Client: Which surface of the target does the binder cover? The target is a DUF2190 family protein from Pseudomonadota, and the binder is a 93-residue minibinder.

Target sequence: MKNYLQKGESVTIVAPHAVASGGMVVSGLLAGVAGHDAEQGTPVEAHLQGCYALAKISAQAWTVGQPIYVNATSRLVTNVPVAGAILIGVSIEAAANPSPTGAVRLNGAIPAAAAT

Starting binder: SRRLYNLVARVVDRVVSKYEGESPEEAAKKIAKGIAKLLGVSPKSRVYYGVVDVMQIAAYKNLSWDEIKEALRNTVVDLLEMEGMVEAVLKNQ

The predicted pose of the binder on its target:
């Protein structure tokens, strides 16, 4: 098939910001986990699927199965659907209030932002 | 550390006290700017945007100002540690 590129579990994009390996990469509606360190403007492999411990808004408790969102500017995950945040997956573990990280299964799908 | 937490708590409490008469939505950017300024970090930093996120969550969940201060303290400490800014912020005092 001449138009096949790859599986899409990860994609390489131009890093919109500097990121360390394991950090969130957010570019428009695309959100993933960096597979390596990258400077802004250089290629980064963004993992769009899988389970990851991600930096979260500290002052919120999680239960399993909650929808998880990220804001592109802070790159912190939250279970609260504030304006501008995009849905990236669900929580897979409980997390305390406070706690610095939370476990997320990335959905690998097109984010919920709809054309209107 | 206790030194970092105590510094962040003083900064957060001082800035928040100026804006407790406003809604969290109205105060969000003002609080984020004030905290960034007093800590000596850029208003384009993850610290600034993390404060804005806490304020948006506070508005969504209708948190009390005491809850907001605690959320800000914890989130700012976490971001300073993640960004490697702790020593620079402590020396700025």
């Amino acid at each position: 098939m001449k138009n096949y590129l790859q599986k899409g579990e990860s994609v390489t994009i131009v890093a919109p910001h500097a990121v360390a390996s394991g950090g969130m990469v957010v570019s428009g509606l695309l959100a993933g986990v960096a597979g390596h360190d990258a400077e802004q403007g250089t290629p980064v492999e963004a993992h769009l699927q899988g389970c990851y411990a991600l930096a979260k808004i500290s002052a919120q408790a999680w239960t399993v199965g909650q929808p998880i969102y990220v804001n592109a500017t802070s790159r912190l995950v939250t279970n609260v659907p504030v304006a501008g945040a995009i849905l990236i997956g669900v929580s897979i573990e409980a997390a305390a209030n406070p706690s610095p990280t939370g476990a997320v299964r990335l959905n690998g799908a097109i984010p919920a932002a709809a054309a209107t | 550390s206790r030194r970092l937490y105590n510094l962040v708590a003083r900064v957060v409490d001082r800035v928040v006290s100026k804006y407790e008469g406003e809604s969290p939505e109205e105060a969000a950017k003002k609080i984020a700017k004030g905290i960034a300024k007093l800590l000596g970090v850029s208003p384009k930093s993850r610290v600034y945007y993390g404060v804005v996120d806490v304020m948006q969550i506070a508005a969504y969940k209708n948190l009390s100002w005491d809850e907001i201060k605690e959320a800000l303290r914890n989130t700012v400490v976490d971001l300073l540690e993640m960004e490697g800014m702790v020593e620079a912020v402590l020396k700025n005092q």

Consultant: It covers a patch of strands and loops. Binder helix 3 lies against target I57, N71, T73 to R75 and V80 to V82, while helix 4 meets target A55, S58, L76, P98 and P100. Every structure and binding effect here is computed rather than measured.

Client: Can a design with R46Q, D53N and I57R out-bind the start?

Consultant: No, it is predicted to fall far short. Originally, binder R46 and D53 hydrogen-bond to target S74, and binder I57 touches target I57 and V80. The variant has no reliable placement. Arginine may suit that greasy patch poorly, but any of the swaps could be responsible.

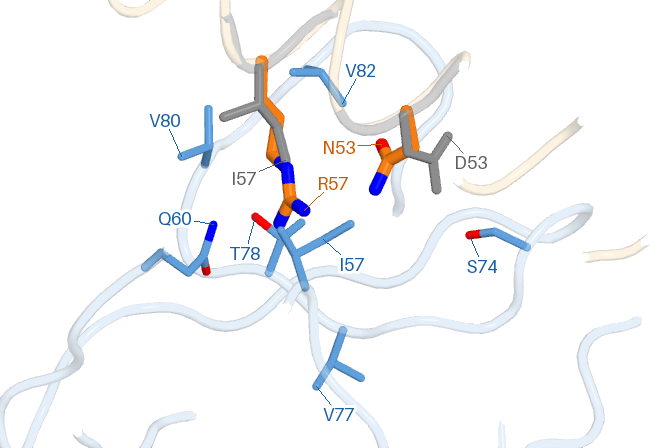
I57R and D53N overlaid on the earlier pose near target I57, S74 and V80, with old side chains gray, new ones orange and target residues blue. The close-ups each come from a single predicted structure, whose polar contacts are dashed; the text follows the consensus of the predictions, so the two can differ.

Client: Does G50L reduce affinity?

Consultant: Yes, predicted affinity drops sharply. Binder G50, in helix 3, only grazes target S74, and with leucine the binder cannot be placed confidently. There is probably too little room.

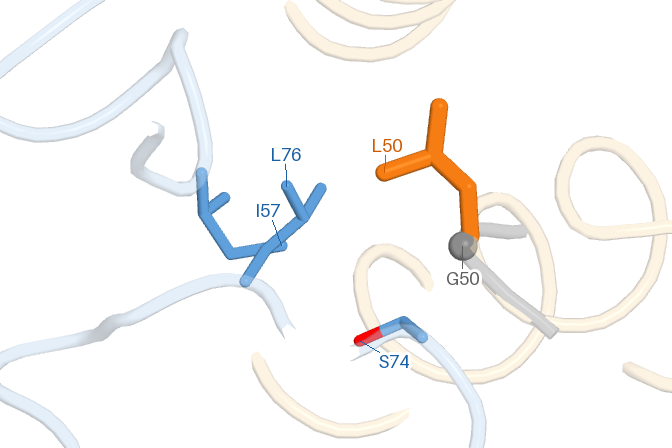
G50L beside target I57, S74 and L76.

Client: Is G50Y predicted to strengthen or weaken binding?

Consultant: To weaken it greatly. Again no dependable arrangement emerges. Both aliphatic and aromatic bulk fail, suggesting that glycine lets the helix sit close to the target.

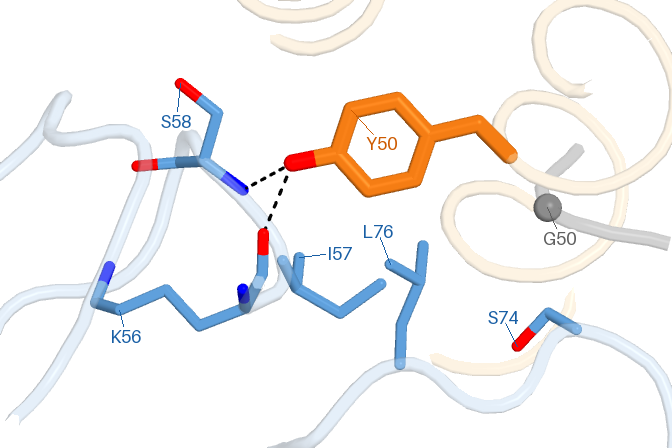
G50Y beside target I57, S58, S74 and L76.

Client: Can R46H with D53L out-bind the incumbent, our best so far?

Consultant: No, modelled binding is far weaker. Binder H46 hydrogen-bonds to target R75 instead of the S74 backbone. Binder L53 touches target I57, N71 and L76 but lacks aspartate's hydrogen bonds to N71 and S74. Nonpolar contact may be a poor substitute, though neither swap is isolated.

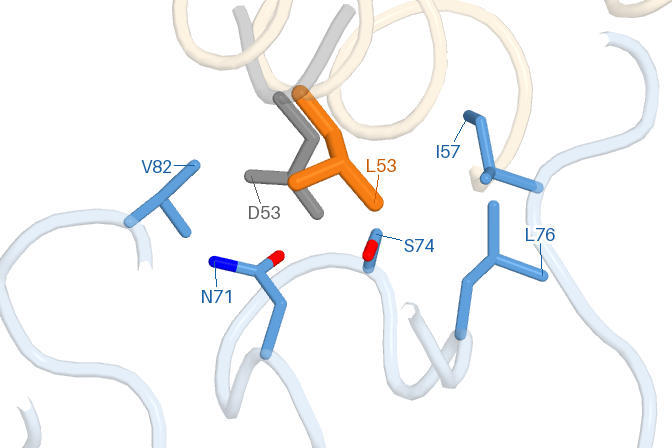
D53L among target I57, N71, S74 and L76.

Client: Does K61D reduce affinity?

Consultant: Yes, it is predicted to. Binder K61, in helix 3, rests against target V80, which the shorter aspartate scarcely reaches. Binder N74 also loses target P98. Lysine's long hydrocarbon stem may be what matters.

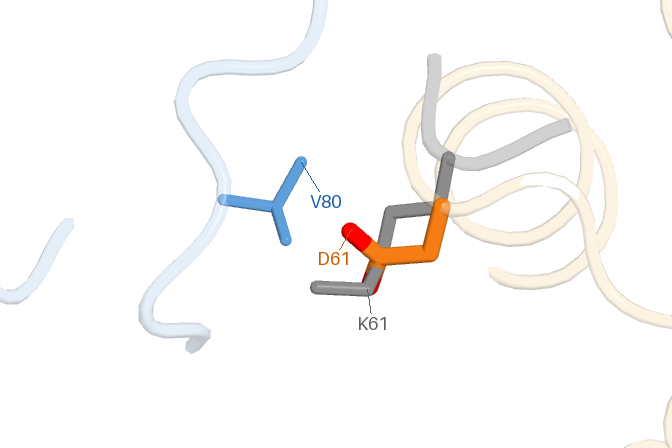
K61D beside target V80.

Client: Do Y49F and L79Y together strengthen or weaken binding?

Consultant: They are predicted to strengthen it, making this the incumbent. Binder F49 keeps tyrosine's contacts with target T73 and S74. In helix 4, Y79 retains target L76, touches S58 and hydrogen-bonds to the K56 and S58 backbones. Meanwhile binder R46 trades target S74 and R75 for L76. The new bonds may help, but the credit belongs to the pair.

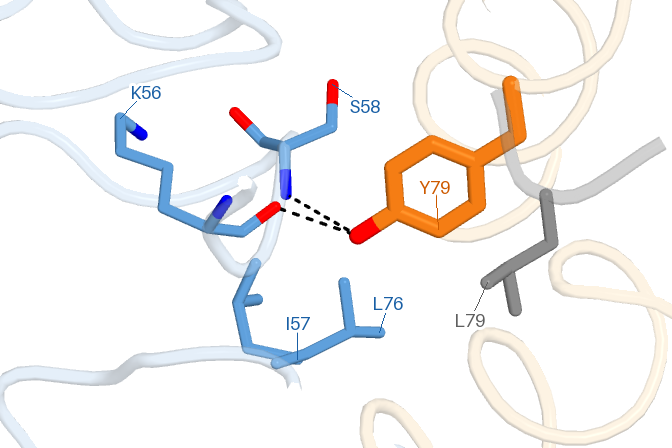
L79Y among target K56, S58 and L76.

Client: Can F49Y, D53Q and N74Y out-bind that incumbent?

Consultant: No, they fall far short in the prediction. In the incumbent, binder F49 meets target T73 and S74, binder D53 bonds to target N71 and S74, and binder N74 touches target P98. The variant's placement is too uncertain to show what fails.

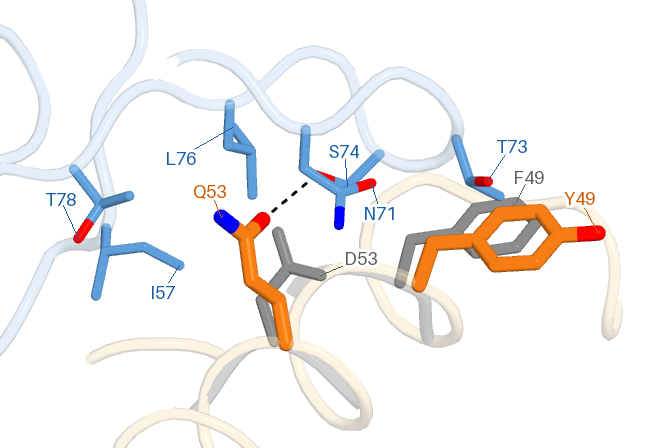
D53Q and F49Y near target N71, T73, S74 and L76.

Client: Does combining D53Q, L63Y and N74Y reduce affinity?

Consultant: Yes, computed affinity falls steeply. Binder Q53 keeps the hydrogen bond to target S74 and exchanges the one to N71 for the L76 backbone. Binder Y63, in a loop, just brushes target A59, and binder Y74 stays against target P98. Binder Y79 and M82 lose packing against target S58 and A55 respectively, so helix 4 may sit less well.

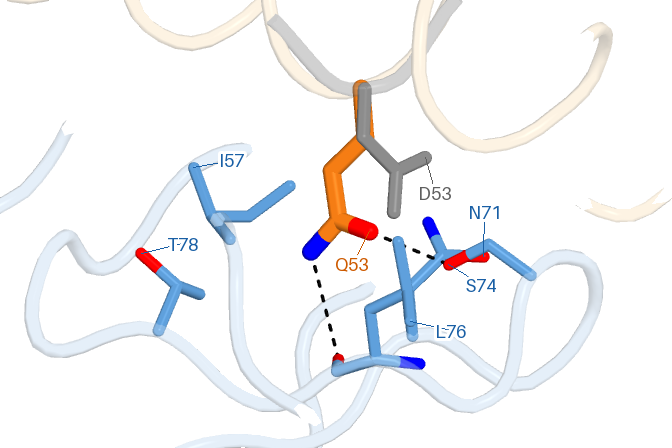
D53Q among target I57, N71, S74 and L76.

Client: Do F49Y and N74Y alone strengthen or weaken binding?

Consultant: They are predicted to weaken it. Both positions keep their target partners, so the contacts offer no explanation. The loss is smaller than with D53Q included, suggesting that glutamine is unhelpful in this background.

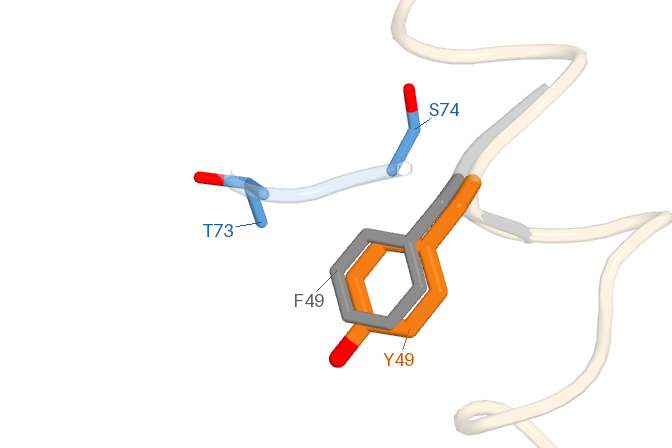
F49Y beside target T73 and S74.

Client: Can L38E, D53Q and Y79L out-bind the incumbent?

Consultant: Yes, they are predicted to, and all three carry forward. Binder position 38, in helix 2, has no stable target contact either way. Binder Q53 bonds to target S74 and the L76 backbone. Binder L79 gives up tyrosine's backbone bonds, while R46 returns to target S74 and R75. Perhaps the longer glutamine fits better alongside the smaller leucine, since both reach target L76, but E38 could also contribute.

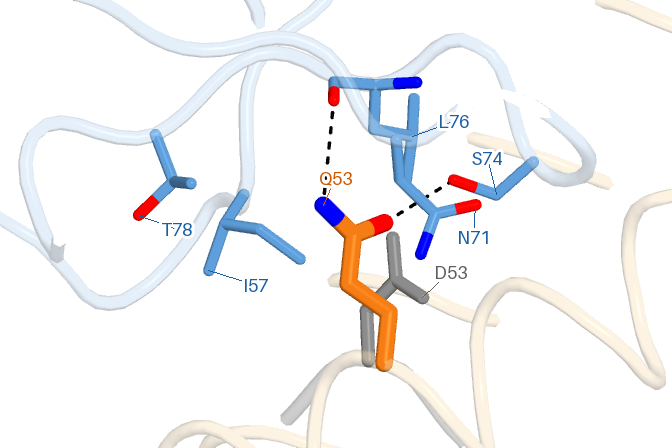
D53Q with target N71, S74, L76 and T78.

Client: Does R46M with A71V reduce affinity?

Consultant: Yes, the predicted loss is large. Binder M46 still touches target R75, without arginine's like charge, but loses the S74 backbone bond. In helix 4, V71 meets target A59 more fully, yet binder T75 loses its bond to the target S58 backbone. The missing bonds may outweigh any gains.

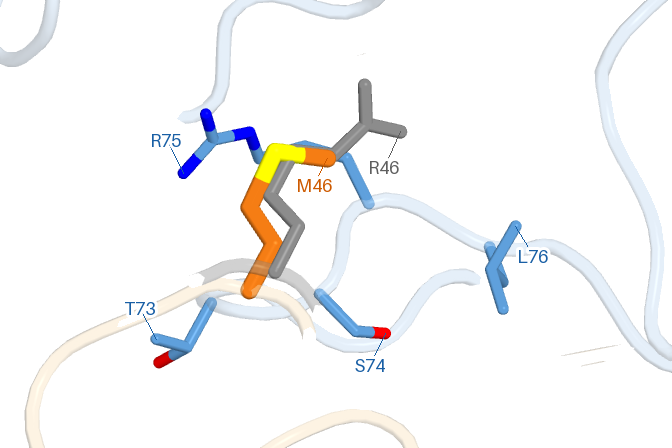
R46M near target T73, S74 and R75.

Client: Does N74Y by itself strengthen or weaken binding?

Consultant: It is predicted to strengthen it, and joins the incumbent. Either residue at this helix 4 position touches target P98, so no new partner explains the gain. An aromatic ring plausibly fits proline's ring better. The earlier losing combinations evidently say little about this swap alone.

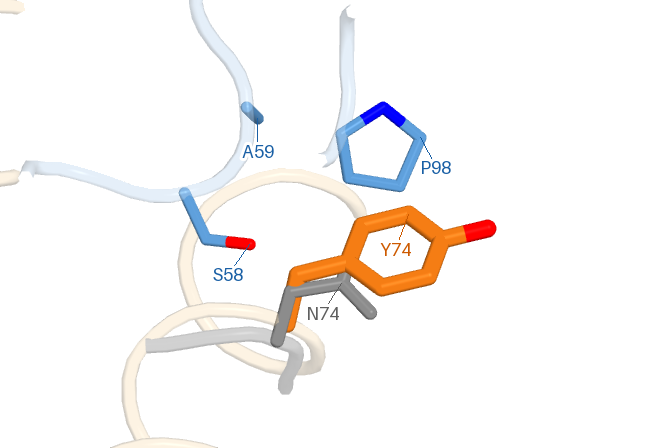
N74Y near target S58, A59 and P98.

Client: Can the V54I design out-bind the incumbent?

Consultant: No, it is a predicted tie, so valine stays. In helix 3, isoleucine turns a glancing touch on target I57 into fuller contact, with no apparent benefit.

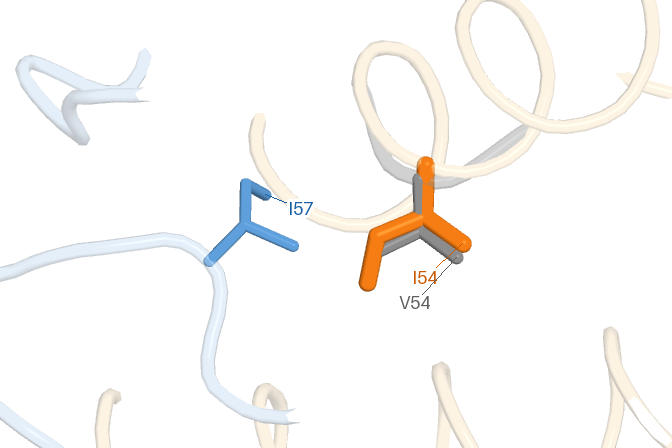
V54I beside target I57.

Client: Does Q53Y reduce affinity?

Consultant: Yes, modelled affinity falls. Binder Y53 spreads across target I57, N71, L76, T78 and V82, but forfeits the hydrogen bonds to S74 and the L76 backbone. Well-placed polar bonds seem worth more here than broad contact.

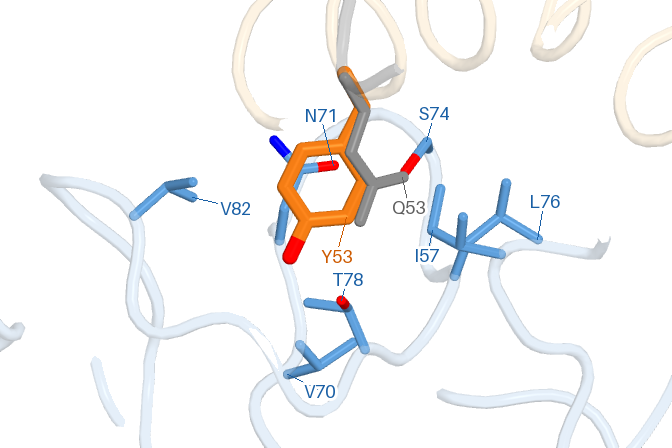
Q53Y among target I57, N71, L76, T78 and V82.

Client: Is D78M predicted to strengthen or weaken binding?

Consultant: To weaken it greatly. Binder D78, in helix 4, hydrogen-bonds to target S58 and lies against P100. Methionine finds no lasting contact, the binder shifts, and its T75 loses the target S58 backbone. Aspartate probably helps anchor this helix.

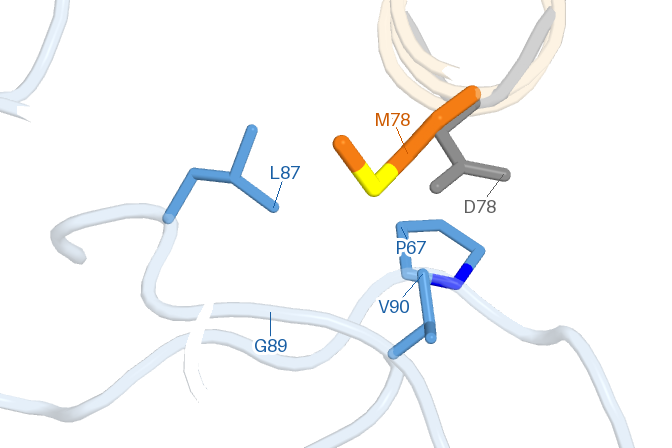
D78M, with the old binder overlaid on the new pose, near target P67, L87, G89 and V90.

Client: Can R46A with Q53E out-bind the incumbent?

Consultant: No, it is expected to fall far short. Binder A46 loses target S74 and R75 and merely skims T73. Binder E53 keeps the bond to target S74 but loses the L76 backbone, perhaps because glutamate lacks glutamine's hydrogen-bond donor. Either swap could be costly.

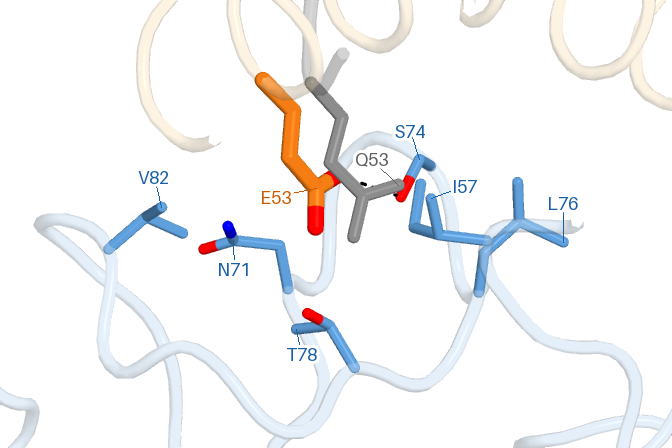
Q53E near target S74, L76 and V82.

Client: Does Q53E with Y74N reduce affinity?

Consultant: Yes, by a large predicted margin. Binder E53 again misses the target L76 backbone, and binder N74 only brushes target S58 and P98. As in the previous design, binder F49, I57 and Y60 lose target S74, T78 and V82 respectively. The drop exceeds what N74Y gained, which implicates glutamate too.

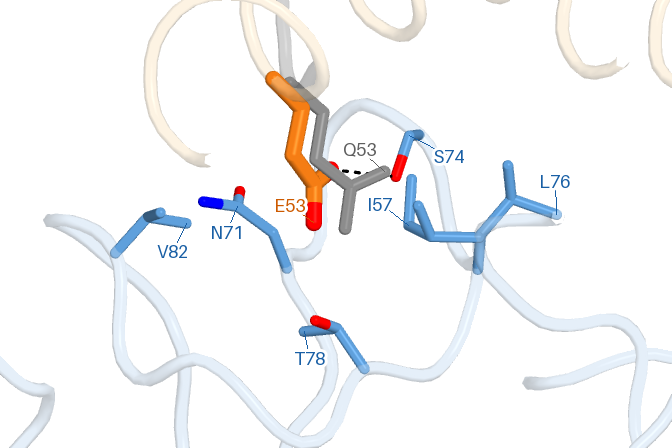
Q53E among target I57, S74, L76 and V82.

Client: Do Q56Y and D78N strengthen or weaken binding?

Consultant: They are predicted to weaken it severely. In the incumbent, Q56 in helix 3 touches target V82, and D78 bonds to target S58. The variant has no trustworthy placement, so added bulk and lost charge both remain suspects.

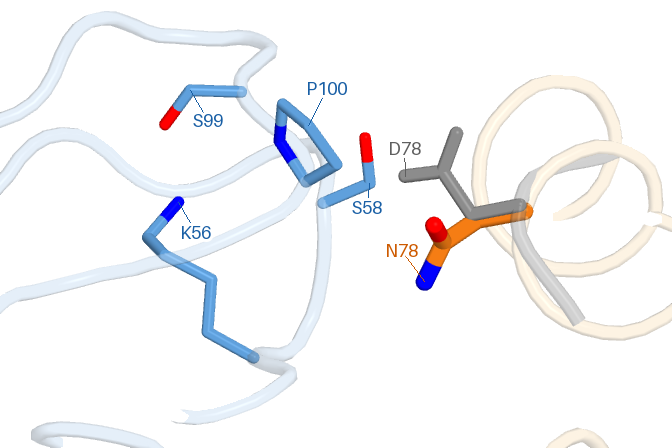
D78N overlaid on the earlier pose near target K56, S58, S99 and P100.

Client: Which design is best overall?

Consultant: The one carrying L38E, Y49F, D53Q and N74Y. It is predicted to bind far better than the start, with a confidently modelled interface.

Final binder: SRRLYNLVARVVDRVVSKYEGESPEEAAKKIAKGIAKELGVSPKSRVYFGVVQVMQIAAYKNLSWDEIKEALRYTVVDLLEMEGMVEAVLKNQ

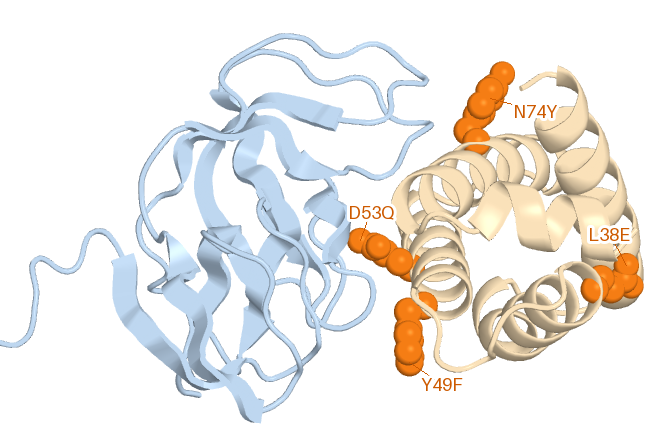
The final complex, with the target pale blue, the binder pale orange and side chains that differ from the start as orange spheres.

Client: What does this target want from a binder?

Consultant: The predictions favor hydrogen bonds at two sites, flanked by nonpolar contact. On binder helix 3, they favor R46 reaching the target S74 backbone and Q53 bridging target S74 and the L76 backbone, at least with leucine at binder 79. Around these, binder F49 covers target T73 and S74, while binder Q56, I57, Y60 and K61 cover target V80 to V82. On helix 4, they favor the short polar T75 and D78 holding target S58, and tyrosine at 74 against target P98.

They disfavor bulk at binder 50, aspartate at 61, methionine at 78, and tyrosine or probably glutamate at 53. Replacing binder R46 or I57 also looks risky, though that evidence comes only from combined swaps.